Minibinder variants against CheD

The target is the bacterial probable chemoreceptor glutamine deamidase CheD.

Target sequence: MSGTRVHITQGEQAVGSDPDMVITTLLGSCVSCCLWDPEAGVGGMNHMLLTSSSANDGMSQMLGVNAMELLINEILKKGGSRGRLHAKAFGGARMVAGLSDIGQKNSDFILEFLEQEGITCESHSLGGQTARHLMFWPASGRVMQKMRTDAPQETVEQVSASKTTGNDLELF

Starting binder sequence: SMKELLDKAIKAYEERIKQHPKRAKYYKKYLKFLKEVKEKGLPKSADGREILFNTIFSIAGVNPELEDFLFNL

Co-folded model of the target and the binder:
């Protein structure tokens, strides 16, 4: 069956080995890591948001490691081998100038994690100021990326700049 | 307007829950978050505002009306 399409949002992952499976996401400042084992024909993708609150910088790194280990472990359960994993990484944009540069922190984390784990990162597209539509075929490691070059509308910039009566982060 | 954006995102998550009940746990917490923002206002912290943007952006990938609204209005 061709056309199995799985869209993932913030905090999700998907793993599979169907040659026609495609995992999709839309990235702003979050990062996605695409991992696959080319010999086993199995792979997966996550969609990570790592917060950078000053009180929780170490916690943010721990959350990123946990997200990557969850992705790796699901690939292993489906027949992959840690020693054969290849990677591609995407996202980390700074969409609005008034926001913190959490995209840079996300980008630094994923590149450092892959290097420290000895996982070959074949390519990456990180940073910049544009959103990314991403399509990943987990069985083959193929990626298609389409950049969204339009600026976000003024309402989004007002959100980043305005003081609110709301309160702190809810759980994520 | 921000209210209009939040309404569209809330609707997109509600539709996603119906379409994909096995993944609903991921969507229900973001839906709750968006409803709280609509009721109580924007998050005060930069991290909270970034989470808000990414919550909306991530669901827009399966909702062309929301994506067009994000970039064209």
């Amino acid at each position: 069956m061709s056309g199995t399409r799985v869209h993932i949002t913030q905090g999700e992952q998907a793993v599979g080995s169907d040659p026609d499976m495609v995992i999709t996401t839309l990235l702003g400042s979050c990062v996605s890591c695409c991992l696959w084992d080319p010999e086993a024909g199995v792979g997966g993708m996550n969609h990570m948001l790592l917060t950078s609150s000053s009180a929780n910088d170490g916690m943010s790194q721990m959350l990123g490691v946990n997200a990557m280990e969850l992705l790796i472990n699901e690939i292993l359960k489906k027949g992959g081998s840690r020693g054969r994993l290849h990677a591609k990484a995407f996202g980390g944009a700074r969409m609005v100038a008034g926001l913190s540069d959490i995209g840079q922190k996300n980008s630094d984390f994923i590149l450092e994690f892959l290097e420290q784990e000895g996982i070959t990162c074949e390519s990456h597209s990180l940073g910049g100021q544009t959103a990314r539509h991403l399509m990943f075929w987990p069985a083959s490691g193929r990626v298609m990326q389409k950049m969204r070059t339009d600026a976000p509308q003024e309402t989004v910039e007002q959100v980043s700049a305005s003081k609110t009566t709301g309160n702190d982060l809810e759980l994520f | 307007s921000m209210k209009e954006l939040l309404d569209k995102a809330i609707k997109a998550y509600e539709e996603r829950i119906k379409q994909h009940p096995k993944r609903a746990k991921y969507y229900k917490k973001y839906l709750k978050f968006l409803k709280e923002v609509k009721e109580k206002g924007l998050p005060k912290s930069a991290d909270g505002r970034e989470i808000l943007f990414n919550t909306i952006f991530s669901i827009a990938g399966v909702n062309p009306e929301l994506e067009d609204f994000l970039f064209n209005l």

All structures here are predicted, and every binding outcome is inferred from them rather than measured.

(1) Each variant is made from the best design so far, called the template, which at first is the starting binder. Gly41→Leu changes a binder loop residue that only grazes target Thr164. The binder bearing this substitution is predicted to stick to the target less well than the template. It cannot be placed reliably on CheD, so there are no new contacts to explain the result.

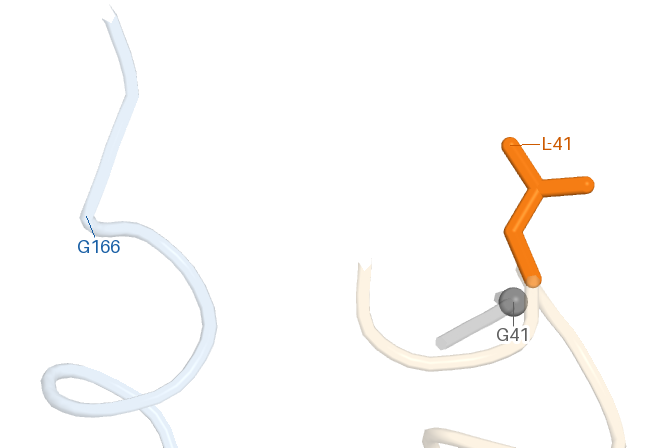
Gly41→Leu near target Gly166, with the old side chain in gray, the new one in orange and the target in blue. Here and below, any dashes link polar atoms that lie close in one sampled model; the discussion ignores those that don't recur across predictions.

(2) Phe53→His replaces a ring on binder helix 3 that rests against target Val96, Leu99, Val156 and Val159. Owing to this substitution, the complex is expected to weaken. No dependable binding arrangement emerges. Histidine is smaller and more polar than phenylalanine, and probably makes a poor partner for these aliphatic side chains.

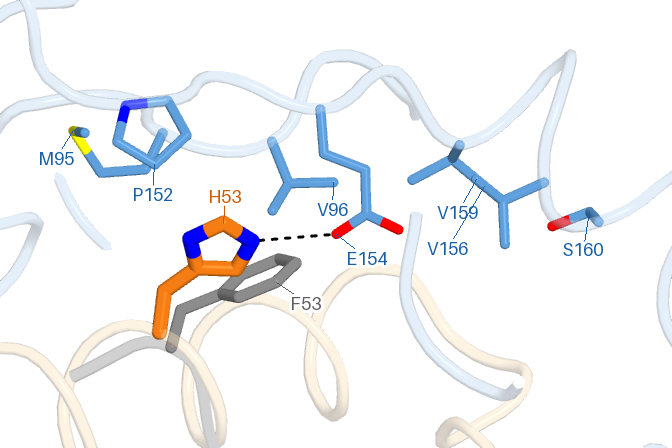
Phe53→His among target residues including Met95, Val96, Val156 and Val159.

(3) Thr55→Ser removes a methyl group from a helix 3 residue in light contact with target Gln10. The model estimates that this diminishes binding. The variant's position on the target is uncertain. The methyl group may support local packing, but so faint a contact does not establish the cause.

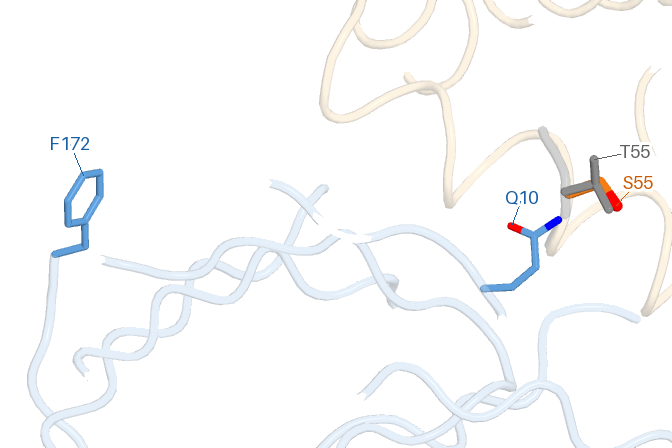
Thr55→Ser with target Gln10 and Phe172.

(4) Phe57→Leu exchanges an aromatic side chain on helix 3, lying against target Gly28 and Met95, for a smaller, branched one. This variant is predicted to engage the target far more strongly than the template does. Leu57 sits against target Leu26, Leu27 and Ala131. Elsewhere, binder Arg23 gains packing with target Glu12 and binder Ala46 with target Gly98 and Ser100, while binder Phe71 loses contact with target Asp150. Leucine probably fits this hydrophobic patch better than the rigid ring, letting the helix settle. The variant becomes the template.

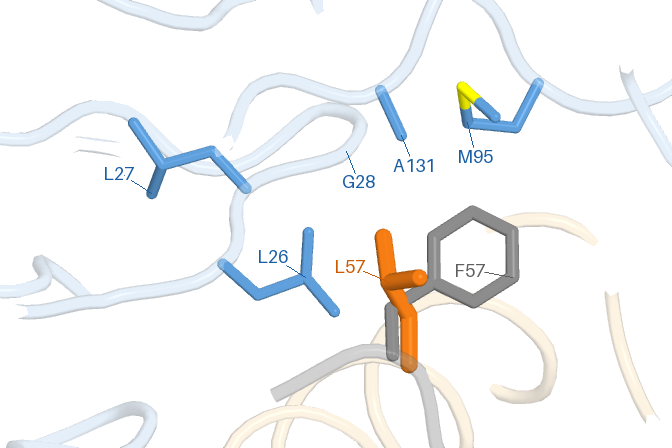
Phe57→Leu with target Leu26, Leu27, Gly28, Met95 and Ala131.

(5) Asn54→Phe alters a helix 3 residue that hydrogen-bonds to both the backbone and the side chain of target Ser29 and fits against Ser29 and Cys30. With phenylalanine here, predicted binding deteriorates sharply versus the template. The model finds no trustworthy placement for the binder. The likely reason is that a bulky ring has no room so close to this target loop.

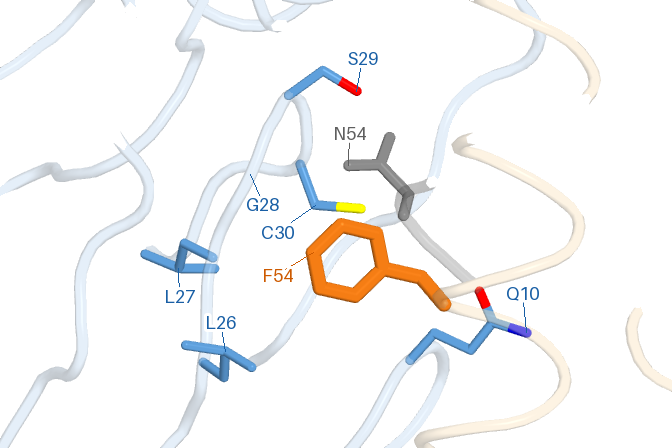
Asn54→Phe with target Gln10 and the stretch from Leu26 to Cys30.

(6) Lys44→Asp reverses the charge of a binder loop residue that leans on target Gly166. The binder bearing it is expected to hold the target about as well as the template. Asp44 contacts target Thr164 and makes a backbone hydrogen bond to target Asp168. Target Val159 gains a contact from binder Leu42 and loses that from binder Phe53. The sign of the charge seems to matter little here, and the template keeps Lys44.

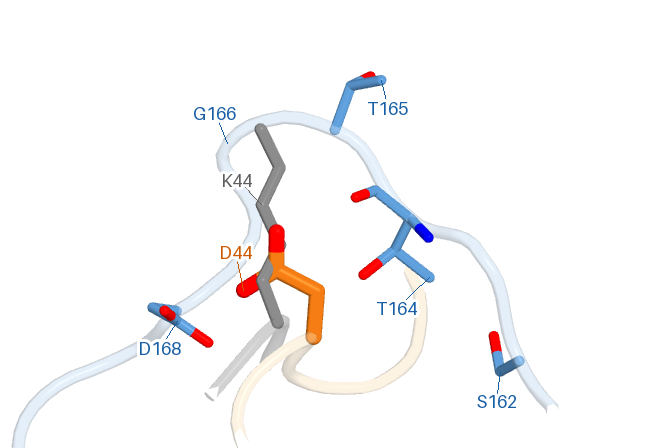
Lys44→Asp with target Ser162, Thr164, Thr165, Gly166 and Asp168.

(7) Asn54→Ser shortens the helix 3 side chain that hydrogen-bonds to target Ser29 and touches target Cys30. After this substitution, the modelled complex stays about as strong as before. Ser54 hydrogen-bonds to target Gln10 instead, while binder Tyr30 loses its bond to the backbone of that glutamine. The asparagine's bonds to Ser29 thus appear replaceable, at least when a small polar residue takes its place. The template is unchanged.

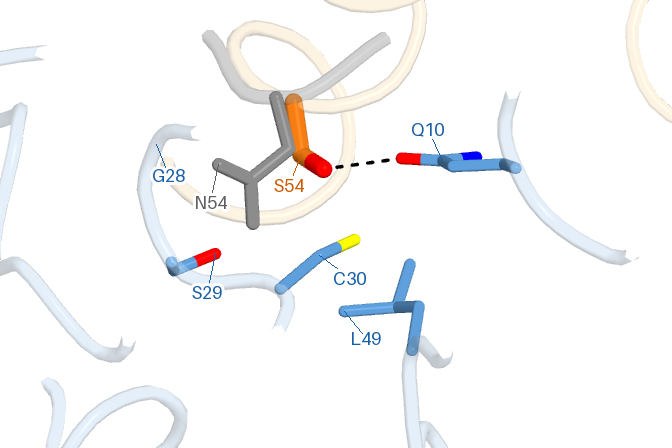
Asn54→Ser with target Gln10, Gly28, Ser29, Cys30 and Leu49.

(8) Gly41→Glu adds an acidic side chain at a loop position that, in the current template, brushes target Thr164 and Gly166. The model estimates essentially no change in binding. Glu41 has no consistent target partner. Binder Phe53 gains contact with target Pro152, while binder Met2 loses target Gln158 and Val159, and binder Arg49 loses target Ser160. The glutamate may simply face solvent, which would suit it better than it suits leucine, though the two are tested on different templates. Gly41 stays.

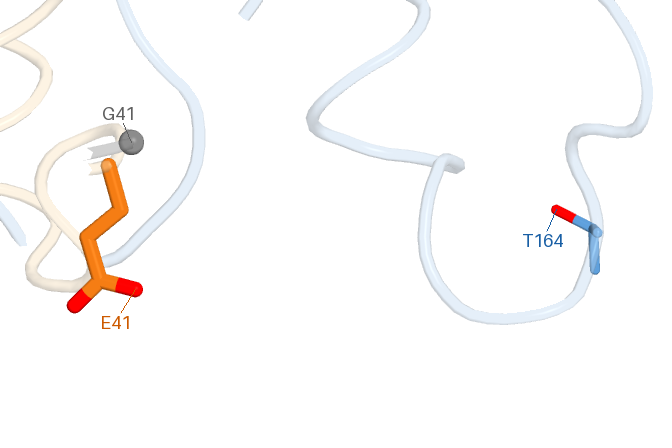
Gly41→Glu with target Thr164.

(9) Asn54→Tyr puts a phenol ring in place of the helix 3 amide that lies against target Ser29 and Cys30. The variant is computed to engage the target far less strongly than the template does. Its bound arrangement is too uncertain for contacts to be assigned. Tyrosine can hydrogen-bond yet fares like phenylalanine, which points to bulk as the problem.

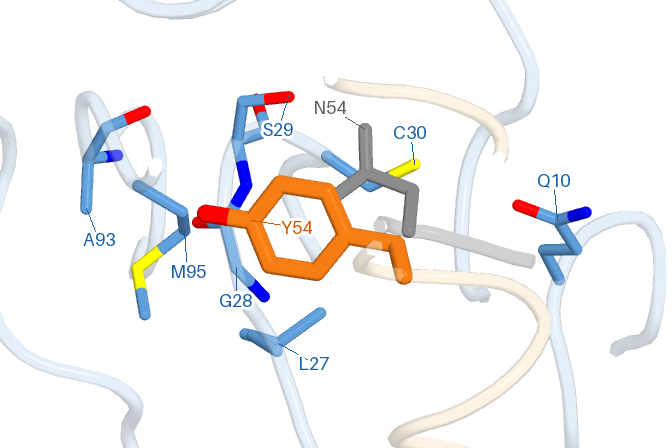
Asn54→Tyr laid onto the template's pose, with target residues including Gln10, Gly28, Ser29, Cys30 and Met95.

(10) Phe71→Lys changes a ring on binder helix 4 that is nestled against target Ala131, Arg148, Ala151 and Pro152. With lysine here, predicted binding falls far below that of the template. Lys71 only skims Arg148 and Ala151, and the binder shifts on the target. A flexible chain probably cannot replace the ring's broad surface, and its positive charge may be unwelcome beside the arginine.

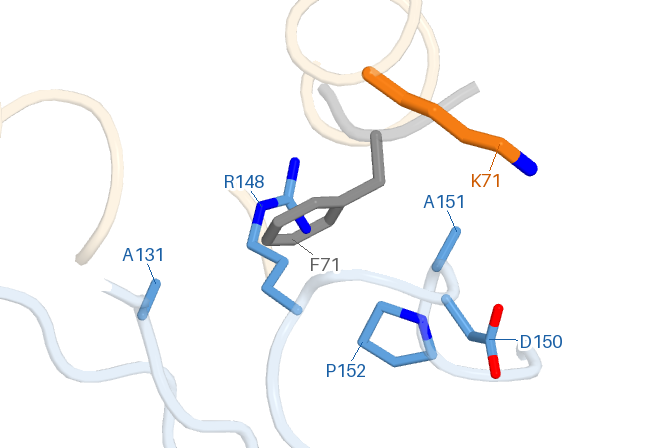
Phe71→Lys with target Ala131, Arg148, Asp150, Ala151 and Pro152.

(11) Asn54→His introduces a smaller, polar ring at the helix 3 position that bonds to target Ser29 and meets target Cys30. The binder bearing it is predicted to stick far worse than the template. No reliable complex is obtained. Taken with phenylalanine, tyrosine and serine, this suggests that the space accepts compact side chains and excludes rings, even polar ones.

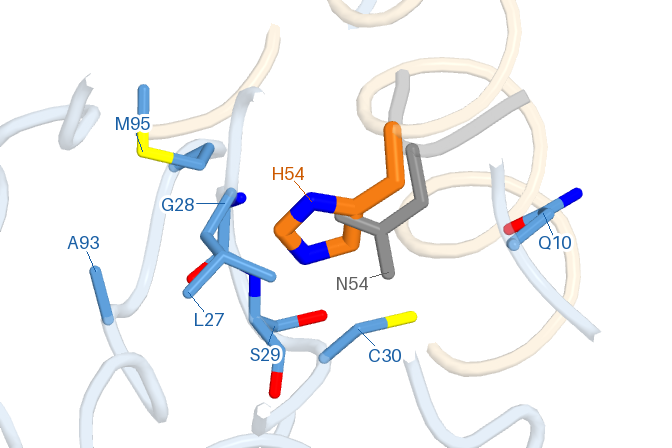
Asn54→His laid onto the template's pose, with target residues including Gln10, Ser29, Cys30, Ala93 and Met95.

(12) Leu70→Gln places a polar side chain on helix 4 where leucine contacts target Thr155. Owing to the substitution, the modelled complex weakens. Gln70 makes only glancing contact with target Asp150 and Pro152. Binder Arg49 gains a salt bridge to target Glu154, and binder Ser58 gains contacts with target His7 and Thr9, but these apparently do not offset the loss of leucine's nonpolar packing.

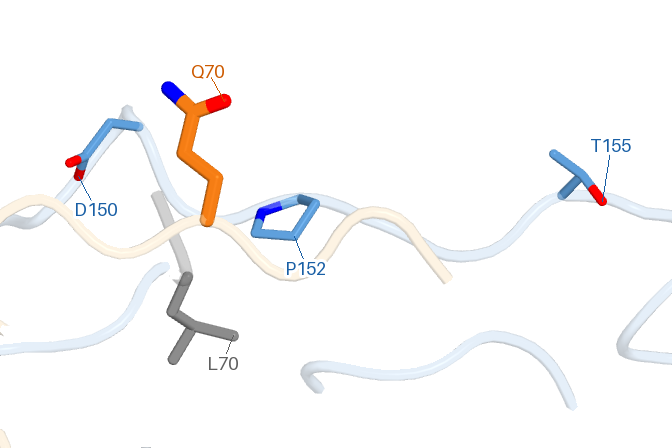
Leu70→Gln with target Asp150, Pro152 and Thr155.

(13) Glu67→Ser removes a helix 4 carboxylate that hydrogen-bonds to target His133 and forms a salt bridge with target Arg148. The model estimates that this greatly diminishes binding. Ser67 keeps no lasting contact with the target. Being short and uncharged, serine presumably can neither reach these two strand residues nor complement the arginine's charge.

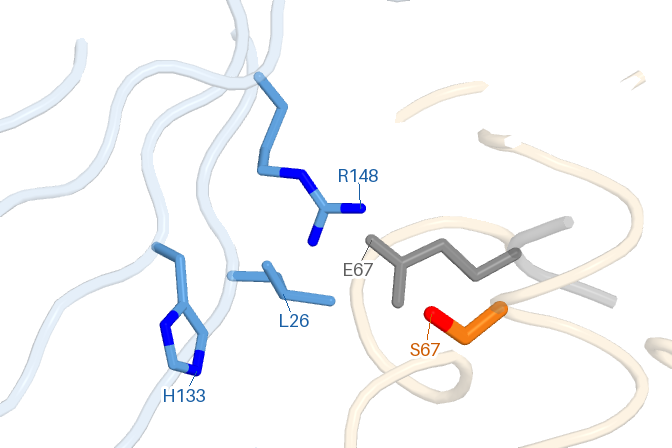
Glu67→Ser with target Leu26, His133 and Arg148.

(14) Phe71→Met swaps the helix 4 ring that meets target Ala131, Arg148, Ala151 and Pro152 for a flexible hydrophobic chain. This variant is expected to engage the target much less strongly than the template does. Met71 retains only the contact with Arg148, and the binder changes position. Since neutral methionine fares like lysine, charge repulsion alone is an unlikely explanation, and the flat aromatic shape seems to be what matters.

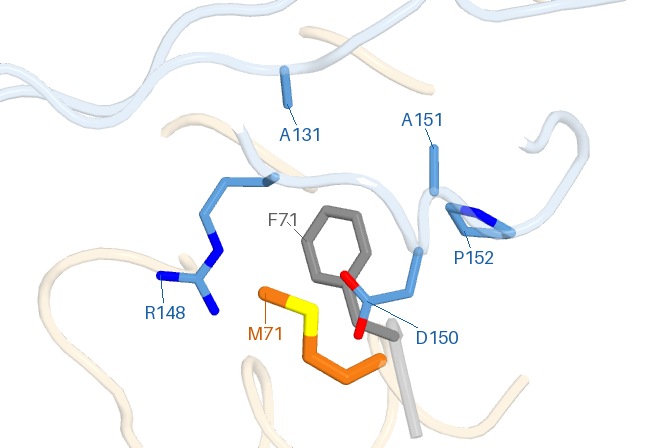
Phe71→Met with target Ala131, Arg148, Asp150, Ala151 and Pro152.

(15) Phe69→Gly deletes a helix 4 side chain that scarcely reaches target Thr155. With glycine here, computed binding deteriorates versus the template. Gly69 has no stable target contact, although binder Glu67 now touches target Leu26 and binder Phe71 touches target Met95. The contacts explain little. Glycine may loosen the helix, or the missing ring may leave a gap in the binder's own packing.

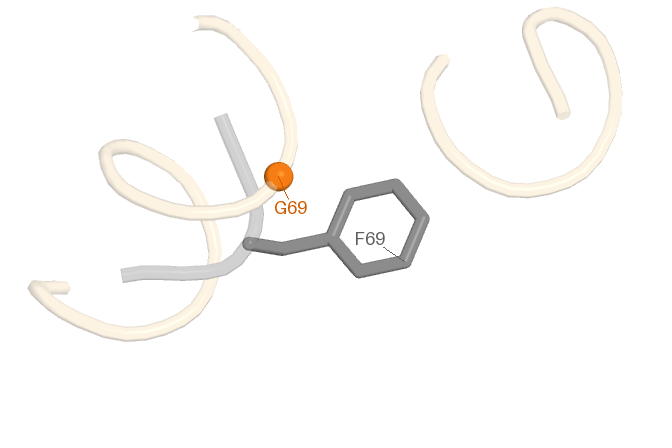
Phe69→Gly, with no target residue close enough to be drawn.

(16) Phe53→Val shrinks the helix 3 residue that, in the current template, packs against target Met95, Val96, Val156 and Val159. The binder bearing valine is predicted to hold the target far less well than the template. Val53 keeps these partners except Val156. Binder Leu57 also loses target Leu27, and binder Glu67 loses its hydrogen bond to target His133, despite some gains elsewhere. Together with the histidine variant, this suggests that the position needs both size and hydrophobicity.

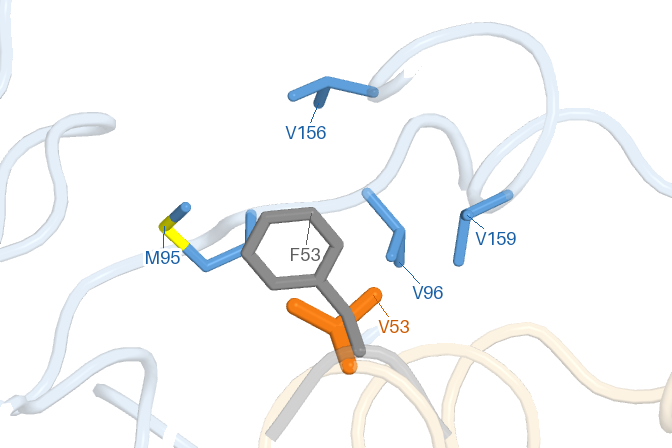
Phe53→Val with target Met95, Val96, Val156 and Val159.

(17) Arg23→Tyr replaces a binder loop residue that lies against target Glu12 and forms a salt bridge with it. The model estimates that the substitution boosts binding. Tyr23 still rests on Glu12 and hydrogen-bonds to the backbone of target Gln13, while binder Arg16 takes over the salt bridge. Binder Leu42 replaces binder Met2 and Phe53 against target Val159, and binder Lys44 reaches target Asn167. The gain plausibly comes from securing the edge of the target strand while Glu12 keeps a charged partner. The substitution is retained.

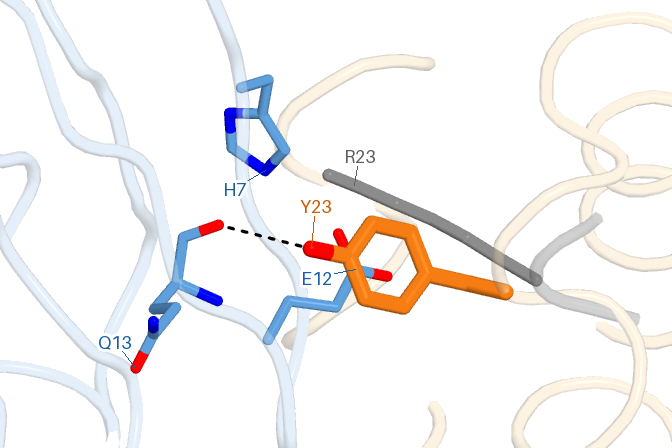
Arg23→Tyr with target His7, Glu12 and Gln13.

The best design overall is variant 17, which carries Phe57→Leu and Arg23→Tyr. It is predicted to bind far better than the starting binder, and its interface is modelled with confidence.

Final binder sequence: SMKELLDKAIKAYEERIKQHPKYAKYYKKYLKFLKEVKEKGLPKSADGREILFNTILSIAGVNPELEDFLFNL

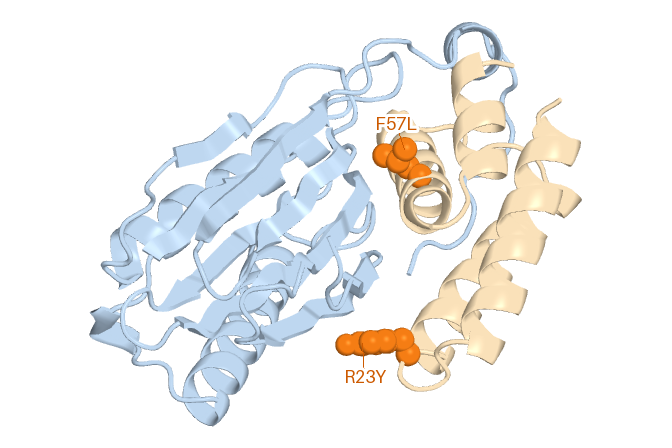
The whole final complex, with the target in pale blue, the binder in pale orange and the substituted side chains, Tyr23 and Leu57, as orange spheres.

Against CheD, the predictions favor an interface carried by binder helices 3 and 4. On helix 3, they favor a large hydrophobic ring at position 53 against target Met95 and Val96, leucine over phenylalanine at 57 against target Leu26, Leu27 and Ala131, and a compact polar residue, asparagine or serine, at 54. On helix 4, they favor glutamate at 67 for target His133 and Arg148, leucine at 70, and phenylalanine at 71 against target Arg148 and Pro152. Tyrosine at binder position 23 adds a further gain beside target Glu12 and Gln13, and binder loop positions 41 and 44 each tolerate an acidic residue.

In the binder, the predictions argue against rings at 54, smaller or more polar residues at 53, flexible chains at 71, glutamine at 70 and loss of the carboxylate at 67. They also disfavor leucine at 41, serine at 55 and glycine at 69, so a residue that hardly meets the target is not necessarily free to change.